# Editing a nanobody against a DUF4363 family protein

The target was a DUF4363 family protein from an Acidimicrobiia bacterium, possibly one domain of it.

Target sequence: MSATRLRGLVASTLVVLVLSSCSAARPSWEVWDLTWATAQSAVPSASALVASGESGLCDSGLAQLRSIRSDLVPTPEPLLDETMNDWIETAEAALFACPPINDESYEAAFAELDQLEAAIESLIAGR

Starting nanobody, numbered sequentially: QVQLQESGGGLVQAGGSLRLSCAASGSIASLDYVGWYRQAPGKLRELVAAIISDGRIRYADSVKGRFTISRDNAKNTVYLQMNSLKAEDTAVYYCNASEKVGGYSYDYWGQGTQVTVSS

Predicted structure:
Amino acid sequence: MSATRLRGLVASTLVVLVLSSCSAARPSWEVWDLTWATAQSAVPSASALVASGESGLCDSGLAQLRSIRSDLVPTPEPLLDETMNDWIETAEAALFACPPINDESYEAAFAELDQLEAAIESLIAGR
Amino acid sequence: QVQLQESGGGLVQAGGSLRLSCAASGSIASLDYVGWYRQAPGKLRELVAAIISDGRIRYADSVKGRFTISRDNAKNTVYLQMNSLKAEDTAVYYCNASEKVGGYSYDYWGQGTQVTVSS
């Protein structure tokens, strides 16, 4: 009769359950890179929007971005979180304000997106 | 923090009307974005209508003049009045909202309500 085996099995089970409940919220770079690429594709360039003259690109981009935004923050790197959040807010504002647009605030939002994307890409490159 | 629950979906004949409701567990006055989205089988989710905190409203071109989004802060509810319904309006309709807390934007989705428009 092995009372020691029964106590060992119970202890192993409890340790596994405790470890499973403490997992971190941050995604891997591999997963997050795909989400980031999807987010970038959801936001057409300002020139593409002007050339198309259609609000449909903005509507589909806004829907796509809204569906994935909770996967963009937190990022794999805490230093990236604030800049990513700023990008999300600026992108949604730009898509919401989109065509028929020659609004100065729309153009300013896309210029800010270019700057935020450059900052994000710089942080990614430093990994 | 915020829970969203849609209601008011169902089966309706073409040309008919439905009113969708989205009840929020917190004050919707504090939300900086509320909106309705829809997804038909085999299609991507698409915007229907949204209101941002400054009161600007966006409608998809396909629903302009037929649908009206509104909010009732006293009842913590967002509405979508859908008139002159067409078969192409058949979809699952989702309520979506966001709020800003501590410099971060938090996103919430309801579980969806089915709208079926019969011809």

All structures and effects on binding described here were computed, and none was measured.

## G to N at position 103, S to N at position 105

In the binder's CDR3, G103 hydrogen-bonded through its backbone to target N85, and S105 hydrogen-bonded to target R69. With these edits, the target was predicted to find the binder an essentially unchanged partner. N103 kept the backbone bond, which needs no particular side chain, while N105 simply rested against target R69. The starting sequence remained the working design.

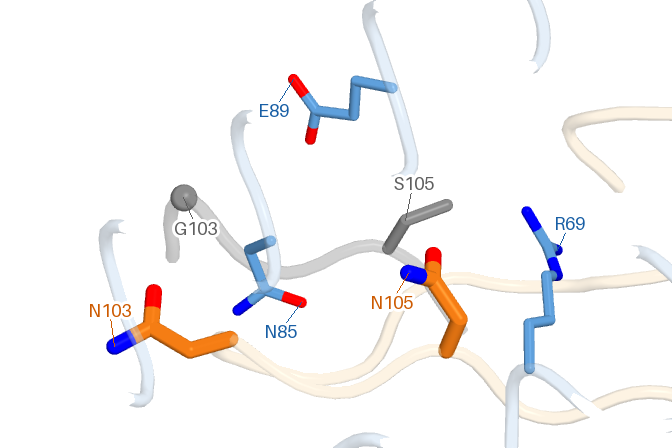
The edits at 103 and 105 near target R69, N85 and E89, with old side chains gray, new ones orange and target residues blue. In every panel, a dashed line is a polar contact in that particular model; a bond that most other predictions lack is treated as absent in the text.

## Y to V at position 104, D to I at position 107

Also in CDR3, Y104 lay against target V73, while D107 formed a salt bridge with target R66 and leaned on target R69. The edits hurt predicted binding badly, leaving no reliable pose, and were dropped. Removing a negative charge beside these arginines was a plausible cause, though not separable from the other edit.

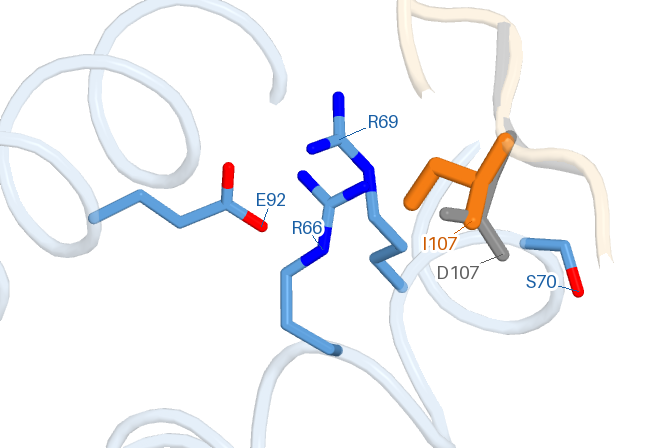
D to I at position 107, overlaid on the earlier pose, with target R66 and R69.

## A to T at position 50, S to R at position 98

A50 in CDR2 grazed target F96, and S98 in CDR3 hydrogen-bonded to target R66. The modelled association deteriorated sharply, with no trustworthy arrangement, and the pair was discarded. R98 may have brought bulk and positive charge too close to the target's arginines.

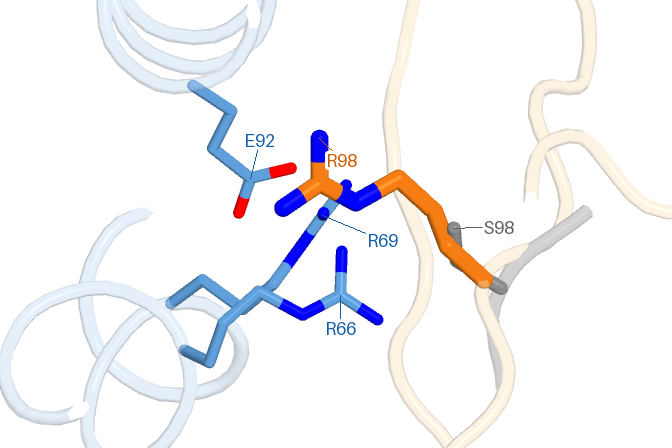
S to R at position 98, overlaid on the earlier pose, with target R66, R69 and E92.

## Y to Q at position 33, R to H at position 58

Y33 in CDR1 rested on target R66. R58 in CDR2 formed a salt bridge with target D59, hydrogen-bonded to the backbone of target F96 and C98, and lay against that phenylalanine. Carrying these edits, the binder was expected to attach far less firmly, and its placement became uncertain. Histidine, shorter and mostly neutral, probably could not replace arginine, and losing the tyrosine ring may also have mattered. Neither edit was kept.

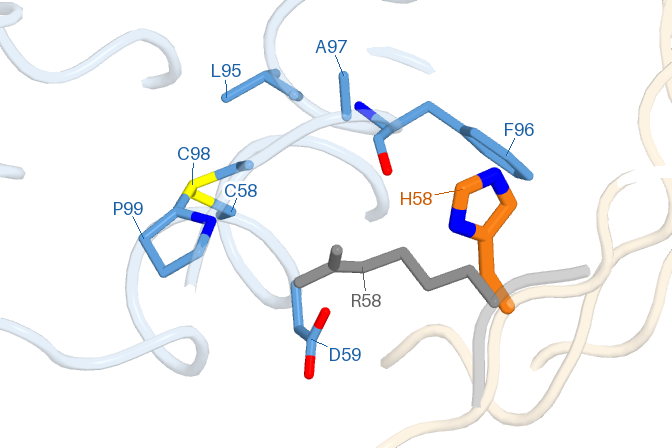
R to H at position 58, overlaid on the earlier pose, with target D59, F96 and C98.

## A to E at position 50, S to Q at position 98

This step revisited the alanine near target F96 and the serine bonded to target R66. The target was predicted to find this variant a much looser partner, with no dependable pose, so it was set aside. A charge beside the aromatic ring or crowding at position 98 could have been responsible.

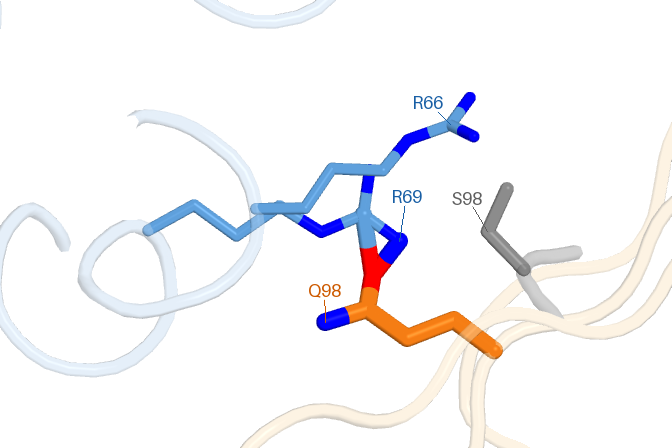
S to Q at position 98, with target R66 and R69.

## R to V at position 58, A to E at position 97

R58 linked target D59 to the backbone around target F96, whereas A97 in CDR3 only brushed target R66. Predicted binding suffered greatly, no convincing complex emerged, and the edits were rejected. Valine could supply none of arginine's polar bonds, although E97 may have been disruptive too.

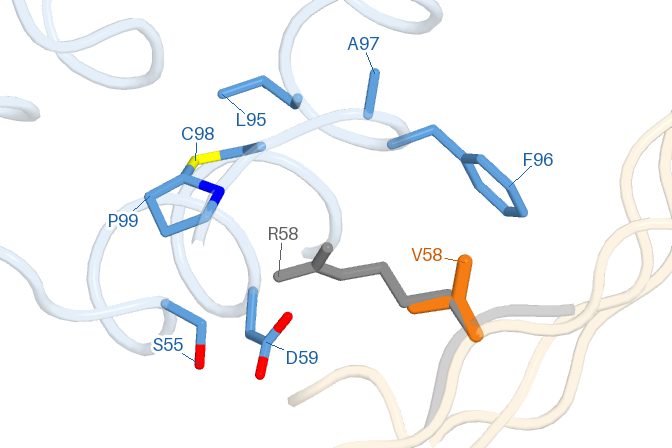
R to V at position 58, overlaid on the earlier pose, with target D59, F96 and C98.

## V to R at position 101, S to T at position 105

V101 in CDR3 made no lasting target contact, and S105 hydrogen-bonded to target R69. The modelled association seemed to hold. R101 also found no steady partner, suggesting that this position contributed little, and T105 lay against target R69 without the hydrogen bond. The working design stayed as it was.

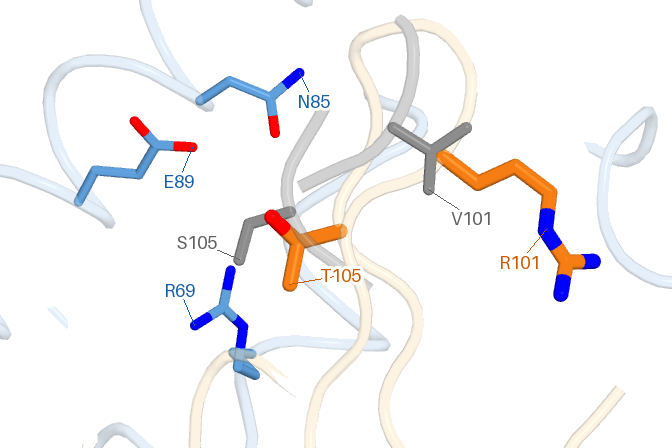
The edits at 101 and 105, with target R69, N85 and E89.

## I to R at position 52, Y to F at position 104

I52 in CDR2 sat against target F96, and Y104 against target V73. Carrying both edits, the binder was expected to attach more firmly, and it became the working design. R52 touched target A93 as well as F96. F104 extended its contacts to target D81, E82 and N85, and binder S105 gained a hydrogen bond to target E89. Losing the hydroxyl may have let the loop settle closer, but this step could not divide the credit.

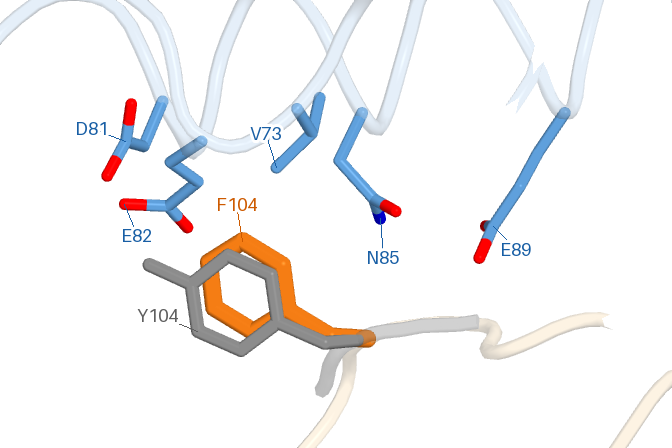
Y to F at position 104, with target V73, D81, E82 and N85.

## A to V at position 50, K to Y at position 100

A50 lightly touched target F96, and K100 in CDR3 formed a salt bridge with target E89. The target was predicted to find this binder a far looser partner, and no pose was credible. Losing the charge pair was a likely contributor, though valine's effect was unknown. Both edits were dropped.

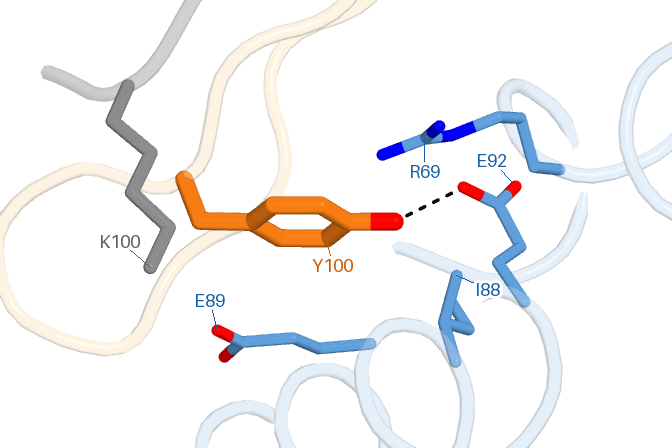
K to Y at position 100, with target R69, E89 and E92.

## F to Y at position 104

F104 lay against target V73, D81, E82 and N85. Restoring the hydroxyl hurt predicted binding, so phenylalanine stayed. Y104 touched only target V73, binder S105 lost its bonds to target N85 and E89, and binder D32 came near the like-charged target E89. With R52 still present, this isolated position 104 and suggested that a nonpolar side chain seated the loop better.

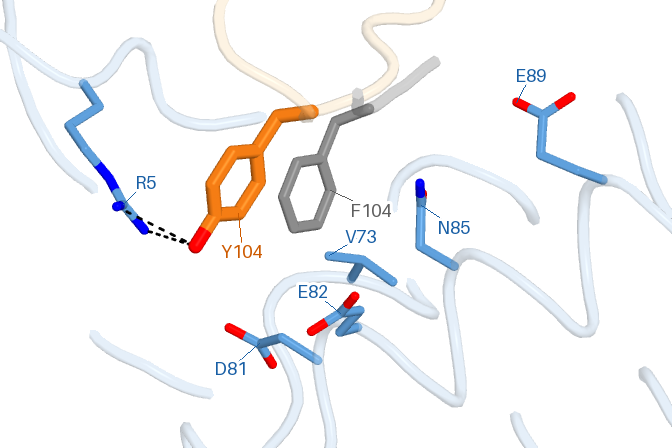
F to Y at position 104, with target V73, D81, E82, N85 and E89.

## R to K at position 58, S to I at position 105

R58 engaged target D59, F96 and C98, while S105 hydrogen-bonded to target R69 and E89 and, through its backbone, to target N85. The modelled association deteriorated severely, without a believable pose, and the pair was abandoned. Lysine kept the charge but lacked arginine's broad hydrogen-bonding head, and isoleucine lacked a hydroxyl. Either loss might have sufficed.

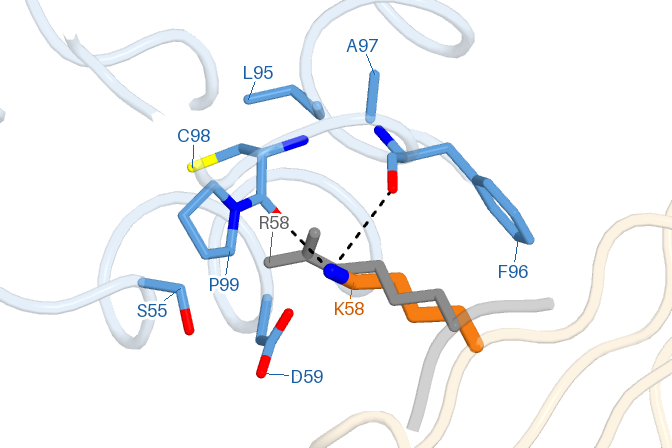
R to K at position 58, with target D59, F96 and C98.

## F to L at position 104, S to T at position 105

F104 covered the patch from target V73 to N85, beside the polar bonds of S105. Carrying these edits, the binder was expected to attach more firmly, and it became the working design. L104 gave up target V73 but kept D81, E82 and N85. T105 hydrogen-bonded to target R69, N85 and E89 and rested against R69. Threonine had brought no gain in its earlier pairing, so its fit may have depended on its neighbor, but neither edit was tested alone.

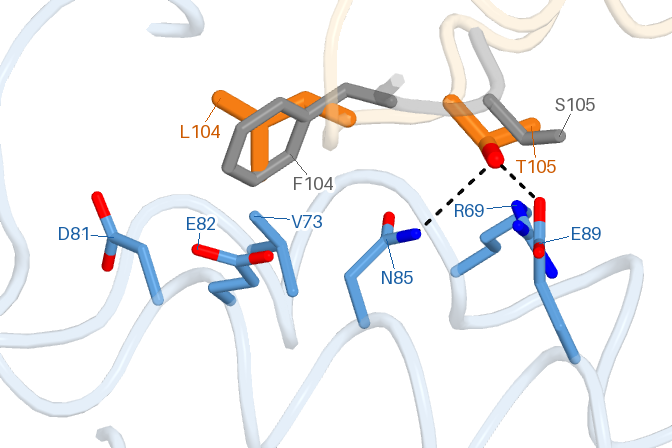
The edits at 104 and 105, with target R69, D81, E82, N85 and E89.

## R to G at position 56

R56 in CDR2 skimmed target F96 and A97. Removing its side chain left predicted binding about the same. G56 still grazed target F96, and binder T105 gained contact with target E89. The arginine appeared peripheral, but the working design retained it.

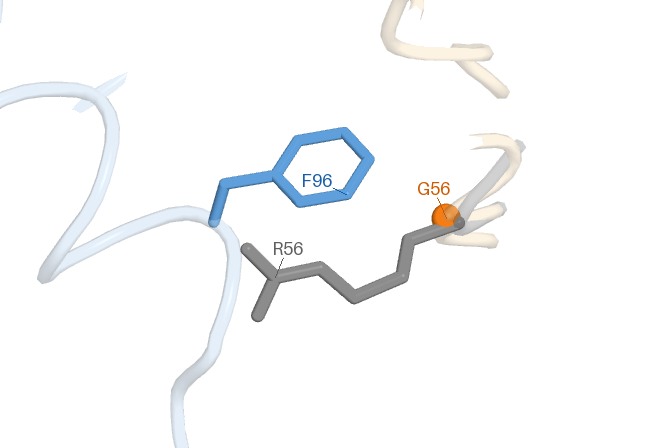
R to G at position 56 near target F96, with the old binder overlaid on the new pose.

## A to P at position 50

A50 made only glancing contact with target F96. With proline, the modelled association improved, and the edit joined the working design. P50 sat against target F96, while binder Y33 gained contact with target E92 and hydrogen bonds to the backbone of target E92 and A93. Binder R52 lost contact with target A93, and binder R58 and D61 lost their bonds to target C98 and S55, respectively. The compact ring probably filled space beside the phenylalanine and shifted the fit. The earlier replacements here had all carried second edits, so they offered no clean comparison.

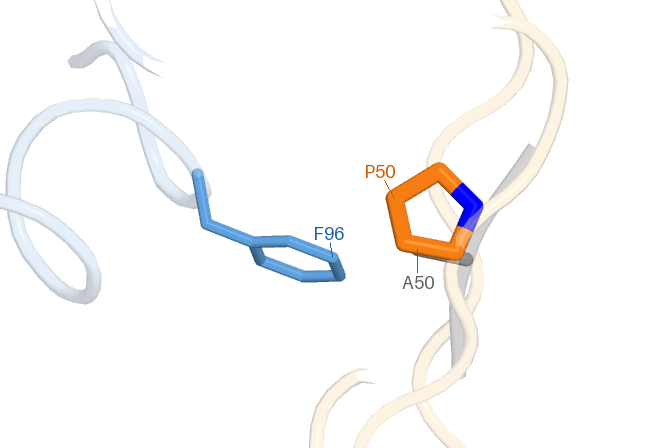
A to P at position 50, with target F96.

## I to Y at position 57, R to I at position 58

I57 in CDR2 scarcely reached target F96, while R58 still engaged target D59 and F96. The target was predicted to find this variant a much looser partner, with no secure placement, and it was discarded. Every replacement of R58 had now fared this way, implicating the arginine, though always alongside another edit.

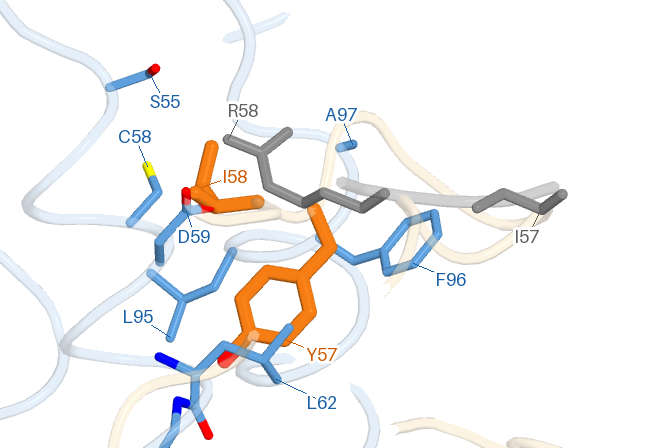
The edits at 57 and 58, overlaid on the earlier pose, with target D59 and F96.

## The final design

The best design carried P50, R52, L104 and T105. Its interface was confidently modelled, and its predicted binding was far better than at the start.

Final sequence: QVQLQESGGGLVQAGGSLRLSCAASGSIASLDYVGWYRQAPGKLRELVAPIRSDGRIRYADSVKGRFTISRDNAKNTVYLQMNSLKAEDTAVYYCNASEKVGGLTYDYWGQGTQVTVSS

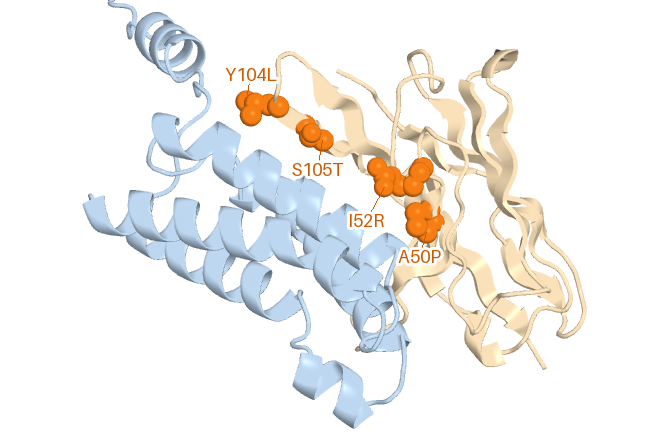
The final complex, with the target pale blue, the binder pale orange and changed side chains as orange spheres.

## What the predictions favored

Around target F96, the predictions favored close packing by binder Y33, P50, R52 and R58, with R58 also pairing with target D59. Target R66 was met by the acidic D107, the small polar N96 and S98, and the aromatic Y33, Y37 and W109. Toward target N85 and E89, the preferred CDR3 had a positive K100, a nonpolar residue at 104 and a small hydroxyl-bearing one at 105. Binder positions 56, 101 and 103 appeared tolerant.

The clearest thing to avoid was tyrosine at 104. On the less direct evidence of paired edits, the predictions also argued against replacing R58, enlarging S98, or removing the charges of K100 and D107.